Reshaping a nanobody against a DUF2274 protein

The target is a DUF2274 domain-containing protein from Alphaproteobacteria, possibly just one domain of it. The site spans two helical stretches and the glycine-rich loop between them.

Target sequence: MNRLKITGIEDDTPVKVTSEVPAAVHRDLIDYGKAMGEGGGKVVEPAKLLPEMARLFMASDRGFVRGRKSRRP

Starting nanobody: QVQLVESGGGVVQPGRSLRLSCAASGSIFSLPRMGWYRQAPGKQRELVASINILGSDTNYADSVKGRFTISRDNSKNTMYLQMNSLKPEDTAVYYCYAKRFRSSRVSGKLYDDYWGQGTQVTVSS

Predicted complex (target, then binder):
Amino acid sequence: MNRLKITGIEDDTPVKVTSEVPAAVHRDLIDYGKAMGEGGGKVVEPAKLLPEMARLFMASDRGFVRGRKSRRP
Amino acid sequence: QVQLVESGGGVVQPGRSLRLSCAASGSIFSLPRMGWYRQAPGKQRELVASINILGSDTNYADSVKGRFTISRDNSKNTMYLQMNSLKPEDTAVYYCYAKRFRSSRVSGKLYDDYWGQGTQVTVSS
């Protein structure tokens, strides 16, 4: 199978997604970002945390990752 | 219940390298920050390095900067410590450490501390 084409170069230009989260979720995002900075580290704000957590969640799902690799020969 | 299991310790000569591993149970999302502590005989336990869930922020003790590298593989829920240029003063029991979110904020405490059992690293000529 020849994969010389750069199939990993999908258009990765940021796409604006606008949504609202419940207030309780927003409080949890703040607390989570603070915990990421515990012990002198950097606090992560909710707006930065949200897209990174979504990416990380999907990357951590073995079924999703396996299925994606099978569909991307 | 988070279980933290360290491995990779041993006896090595000065100038050599070791790689410690800490396998964690449960969801990676319950572990926003993990780290390594060490305790030498007769001394207090000290922070060696820590890393957030994203790998975007790390912290090192001054004594190990440039020699040790912390990393985290979320696909395996495992944290590593690459220890290069080991010195006799690095001899200690090394502990995996994690903060885990509590299920409730009512007490004002957001997380509990979890420790592994420790792995011995001995650097001797």

All structures and outcomes here come from a prediction model and its scoring, with nothing measured experimentally. Each mutant is built on and compared with the baseline, the best design so far. Numbering runs sequentially along each chain, not by an antibody scheme. Residues belong to the nanobody unless marked as the target's, and CDR1, CDR2 and CDR3 are its binding loops.

Q: What does p.Phe29Gln + p.Arg33Phe + p.Lys99Asn do?

A: The mutant is predicted to bind more weakly. In the baseline's CDR1, Phe29 rests against target Met53, Leu56 and Phe57, while Arg33 hydrogen-bonds to the backbone of target Met36 and Glu38. Lys99 in CDR3 touches target Glu38. Losing a hydrophobic anchor and two positive charges could each hurt, but no reliable pose emerges to show how.

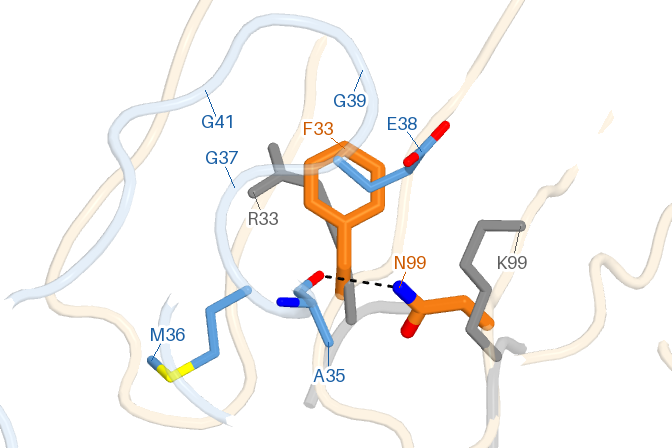
Swaps p.Arg33Phe + p.Lys99Asn near target Met36 and Glu38, with old side chains gray, new ones orange and target residues blue. Each close-up shows one of several predicted models, with close polar atoms joined by dashes; the text counts only contacts that most of the models share.

Q: How does p.Phe29Met + p.Asn52Tyr + p.Arg105Tyr fare?

A: It is far inferior by the score, and its placement is uncertain. Besides removing the Phe29 ring, it adds bulk where Asn52 in CDR2 meets target Met36. It also removes the charge behind the salt bridges from CDR3's Arg105 to target Asp28 and Asp31.

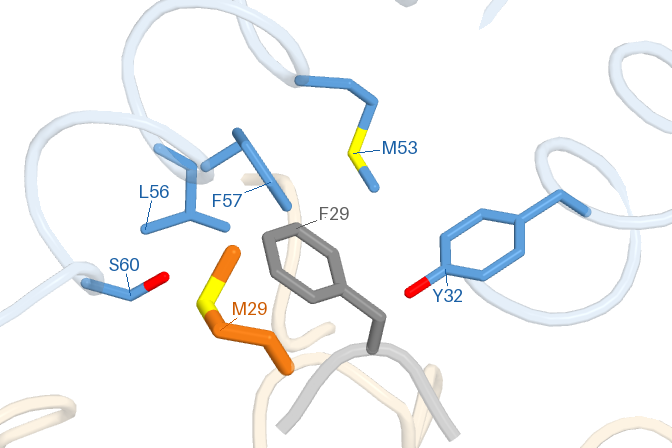
The p.Phe29Met swap, overlaid on the baseline pose, beside target Met53, Leu56 and Phe57.

Q: What about p.Leu110Trp in CDR3?

A: It is predicted to be tolerated, with essentially no change, so the baseline stays. Leucine and tryptophan both lie against target Asp31, and the larger side chain finds no additional partner.

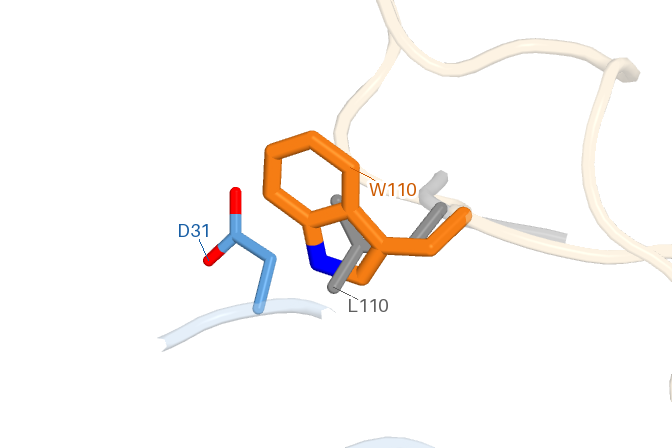
The p.Leu110Trp swap beside target Asp31.

Q: What happens with p.Phe29Tyr alone?

A: Weaker binding is predicted. Tyrosine adds only a hydroxyl, but the patch formed by target Met53, Leu56 and Phe57 is greasy. Burying a polar group there may be costly, although the mutant cannot be placed well enough to check.

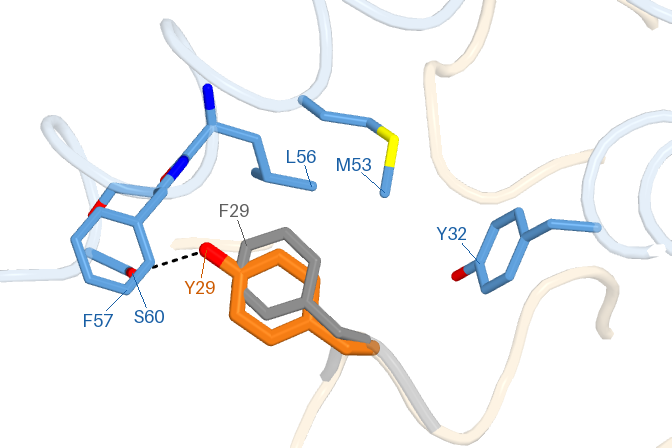
The p.Phe29Tyr swap among target Tyr32, Met53, Leu56 and Phe57.

Q: And p.Phe29Leu?

A: This swap is predicted to be damaging, and leaves the pose unresolved. Leucine is hydrophobic, but smaller and branched. Together with the tyrosine result, this suggests that the same target patch prefers the shape of a flat, nonpolar ring.

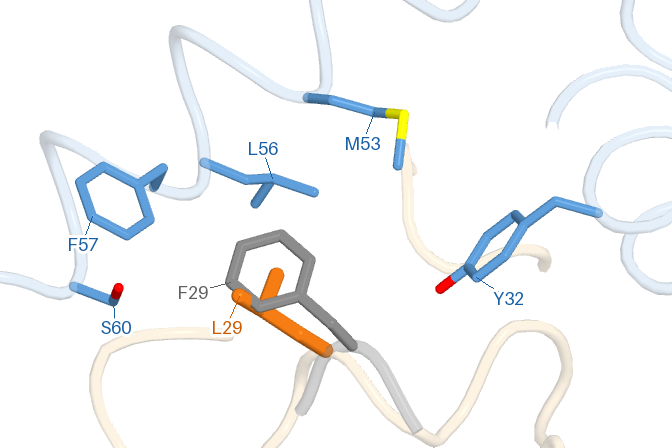
The p.Phe29Leu swap among target Tyr32, Met53, Leu56 and Phe57.

Q: What comes of p.Asn52Asp + p.Lys99Glu + p.Arg100Tyr?

A: The mutant is predicted to bind far more weakly. Acids replace the residues touching target Met36 and Glu38, while CDR3's Arg100 had no steady contact to lose. All three swaps make the nanobody more negative, so repulsion from an acidic site is plausible, though there is no dependable pose to confirm it.

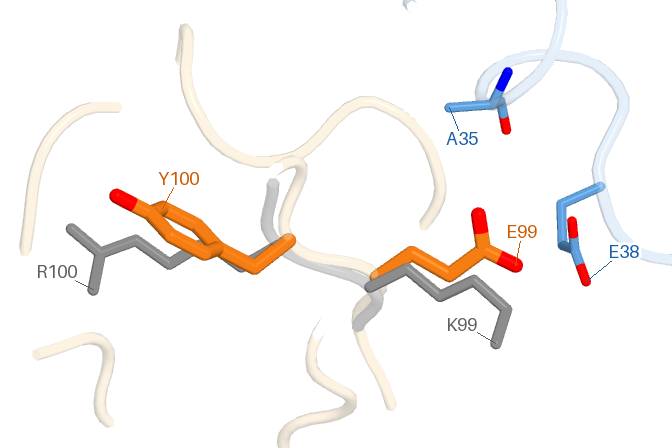
Swaps p.Lys99Glu + p.Arg100Tyr, overlaid on the baseline pose, with target Ala35 and Glu38.

Q: How does p.Tyr111Met in CDR3 fare?

A: It is predicted to bind more tightly and becomes the baseline. Tyr111 touched and hydrogen-bonded to target Glu38. Methionine instead lies against target Ala35, and Lys99 gains a salt bridge to target Glu38. Removing the tyrosine may free that acid for a charged partner.

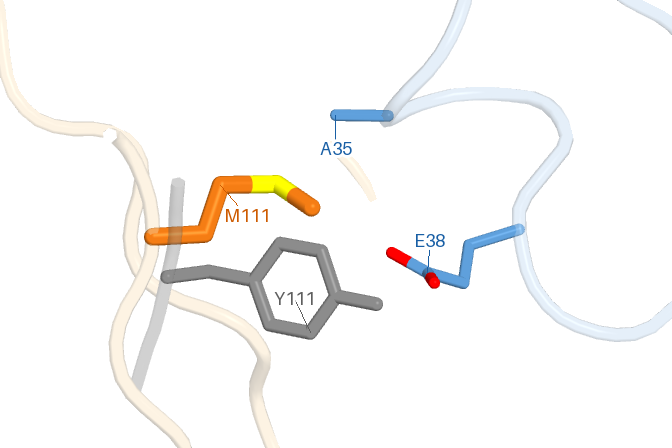
The p.Tyr111Met swap beside target Ala35 and Glu38.

Q: What does p.Ile28Phe + p.Asn52Gly + p.Leu54Trp do?

A: By the score, it is far inferior. Ile28 in CDR1 touched target Leu56, Leu54 in CDR2 touched target Met36 and Glu52, and Asn52 also met that methionine. Large rings may crowd these contacts while glycine loosens CDR2, but the new arrangement is uncertain.

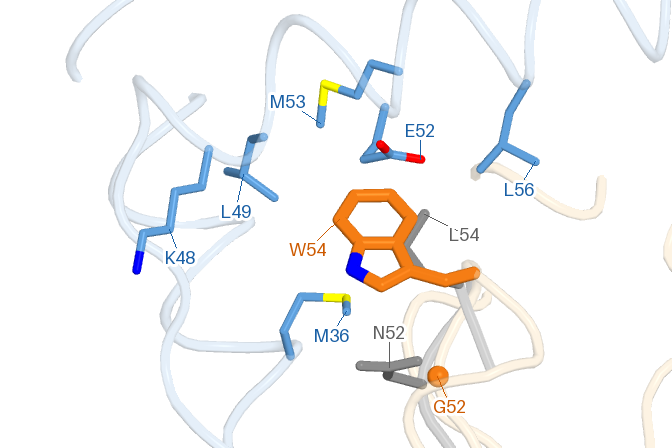
Swaps p.Asn52Gly + p.Leu54Trp near target Met36, Glu52 and Leu56.

Q: What about p.Phe29Val + p.Arg33Lys + p.Asp57Glu?

A: The combination is predicted to be severely damaging, and yields no trustworthy pose. Valine removes the ring at position 29. The other swaps preserve charge but change reach, which could disturb the hydrogen bonds of Arg33 and the one from CDR2's Asp57 to the backbone of target Lys42.

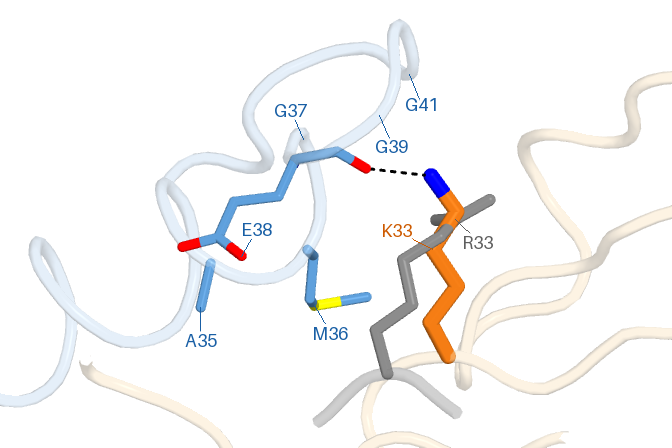
The p.Arg33Lys swap near target Met36 and Glu38.

Q: What happens with p.Ile28Val + p.Arg33His + p.Phe101Met?

A: Binding is predicted to weaken. Valine offers target Leu56 less surface, and histidine may not reach the backbone that Arg33 held. CDR3 also loses the Phe101 ring that lay against target Asp28, Asp31 and Tyr32. With the pose unsettled, these remain possible causes.

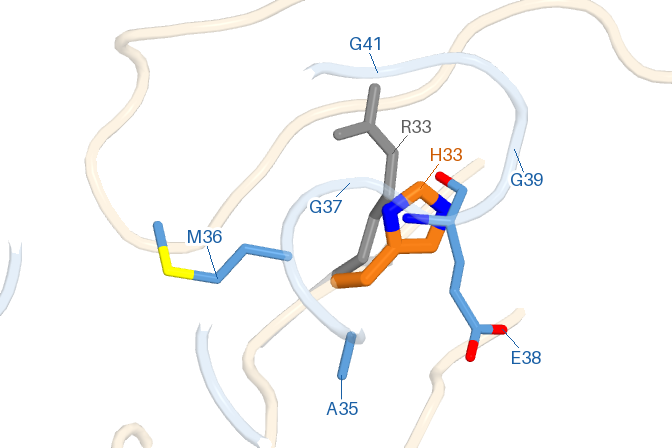
The p.Arg33His swap near target Met36 and Glu38.

Q: What comes of p.Asn59Tyr + p.Tyr97Trp + p.Ser104Gly?

A: This mutant is superior by the score, and all three swaps carry forward. Position 59 in CDR2 trades a hydrogen bond to the backbone of target Gly39 for packing against target Gly40. In CDR3, Trp97 reaches target Glu38 and Gly39, where tyrosine had no steady contact; position 104 has none before or after.

Framework Leu47 now touches target Gly39, CDR2's Ser50 hydrogen-bonds to that glycine, and Arg33 presses against target Glu38. Packing is lost between Asp57 and target Gly41, and between Asn74 and target Leu56. Glycines leave backbone exposed, which may suit flat rings, but no swap earns individual credit.

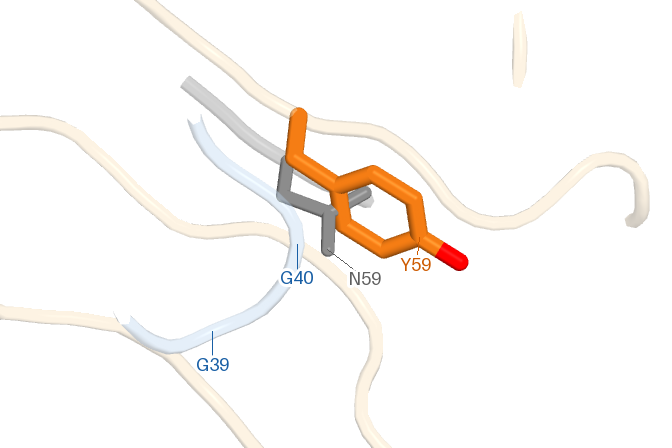
The p.Asn59Tyr swap beside target Gly39 and Gly40.

Q: How does p.Ile28Arg + p.Pro32Gln + p.Tyr59Phe fare?

A: Much weaker binding is predicted, without a reliable pose. Ile28 touched target Leu56, and Pro32 in CDR1 nestled among target Tyr32, Ala35 and Met36. Long polar replacements probably suit those largely nonpolar surfaces poorly. The effect of losing the Tyr59 hydroxyl cannot be separated out.

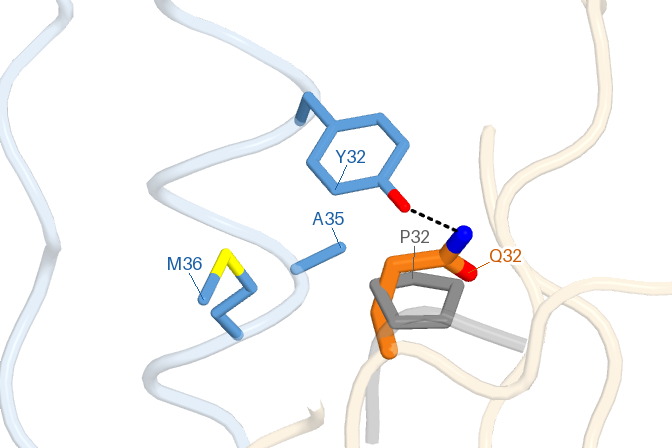
The p.Pro32Gln swap among target Tyr32, Ala35 and Met36.

Q: What does p.Phe101Tyr + p.Leu110Phe do?

A: The pair is predicted to be advantageous and joins the baseline. Previously, Phe101 only grazed target Asp28 and Asp31, and Leu110 just brushed the latter. Now Tyr101 hydrogen-bonds to target Asp28 and lies against target Asp31 and Tyr32, while Phe110 settles onto target Asp31. Closer contact with this helix may explain the gain.

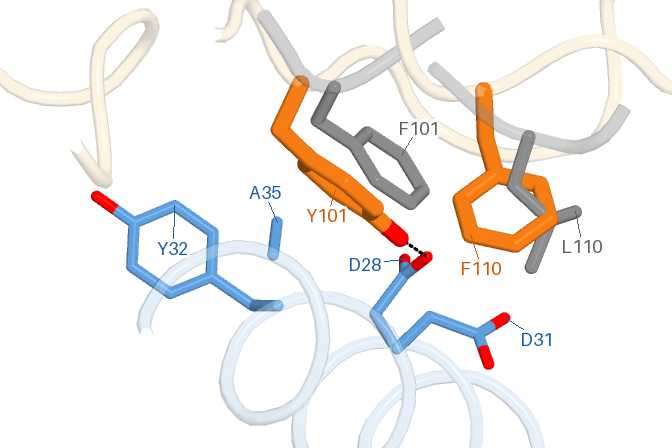
Swaps p.Phe101Tyr + p.Leu110Phe near target Asp28, Asp31 and Tyr32.

Q: What about p.Tyr101Phe + p.Arg102Tyr + p.Ser107Ala?

A: Tighter binding is predicted, making this the baseline. Phe101 gives up the hydrogen bond but sits against target Asp28, Asp31 and Tyr32, so the hydroxyl appears dispensable here. Positions 102 and 107 make no lasting contact before or after. However, the Gly104 backbone now hydrogen-bonds to target Asp28, and Arg105 gains a salt bridge to target Asp31 while nearing the like-charged target Lys34. The swaps may act by reshaping CDR3.

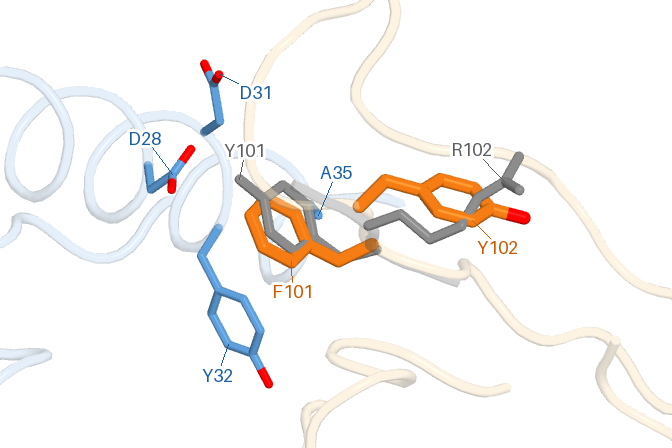
Swaps p.Tyr101Phe + p.Arg102Tyr with target Asp28, Asp31 and Tyr32.

Q: What happens with p.Tyr59Trp?

A: It is about level by the score, so tyrosine stays. Either ring rests on target Gly40, and the larger one adds no new contact.

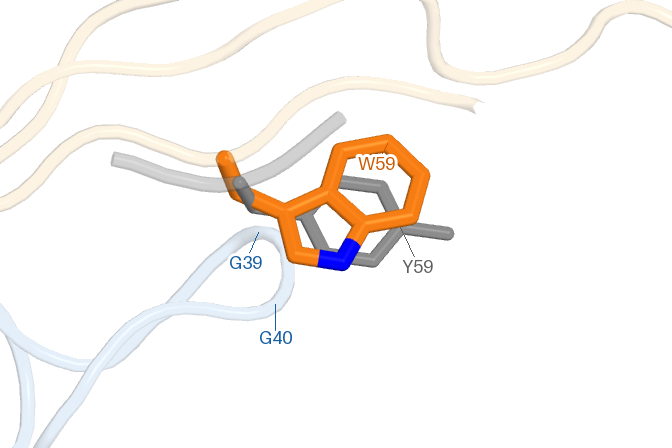
The p.Tyr59Trp swap beside target Gly39 and Gly40.

Q: How does p.Ser50Asn + p.Tyr59Ala + p.Met111Thr fare?

A: It is inferior by the score and is not kept. Asn50 preserves the hydrogen bond to target Gly39, but Ala59 loses target Gly40. Thr111 merely skims target Ala35, whereas methionine covered both it and target Glu38. Arg33, Leu47 and Trp97 also lose some packing. These losses apparently outweigh Ile53 meeting target Met36 and Ser103 hydrogen-bonding to target Asp28.

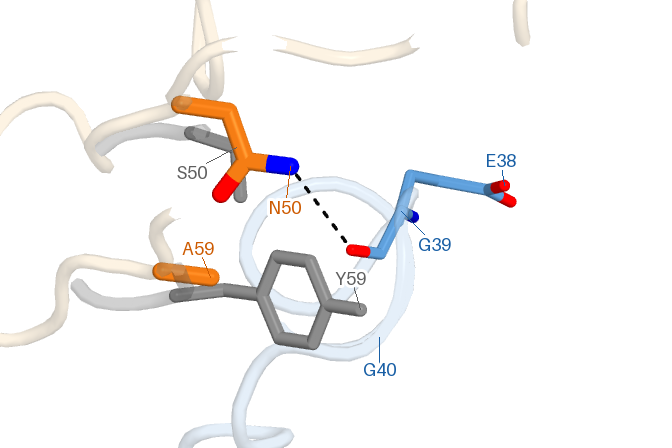
Swaps p.Ser50Asn + p.Tyr59Ala beside target Glu38, Gly39 and Gly40.

The best design overall carries p.Asn59Tyr + p.Tyr97Trp + p.Arg102Tyr + p.Ser104Gly + p.Ser107Ala + p.Leu110Phe + p.Tyr111Met. It is far superior to the start by the score, and its interface is confidently modelled.

Final nanobody: QVQLVESGGGVVQPGRSLRLSCAASGSIFSLPRMGWYRQAPGKQRELVASINILGSDTYYADSVKGRFTISRDNSKNTMYLQMNSLKPEDTAVYYCWAKRFYSGRVAGKFMDDYWGQGTQVTVSS

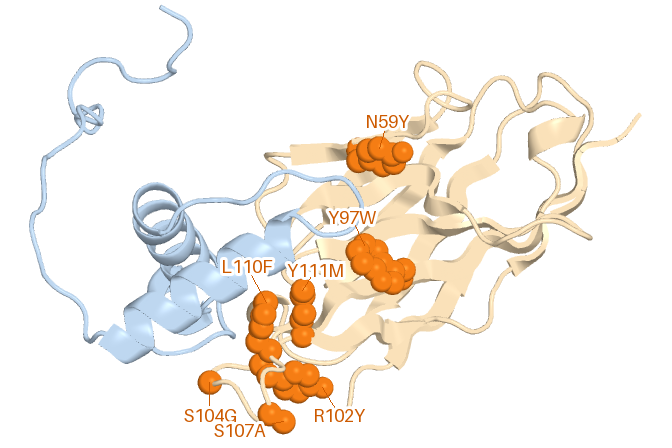
The whole final complex, with the target pale blue, the nanobody pale orange and side chains that differ from the start as orange spheres.

Against this target, the predictions favor a hydrophobic core with Phe29 against target Met53, Leu56 and Phe57. That preference has the cleanest evidence, since tyrosine and leucine each fall short alone. Around it, Ile28, Pro32, Asn52, Ile53 and Leu54 supply packing, while Arg33 and Asp57 hydrogen-bond to the target backbone, though none of these is changed in isolation.

The favored design also covers the target's glycine-rich loop with aromatic rings at 59 and 97, and puts methionine at 111 alongside a salt bridge from Lys99 to target Glu38. Near target Asp28 and Asp31, it offers rings at 101 and 110 and a positive charge at 105. Tryptophan at 59 or 110 brings no predicted gain over the residue it replaces. Judging from combined swaps, the predictions argue against adding negative charge, putting bulky or polar replacements in the core, and trimming the side chains at 59 and 111.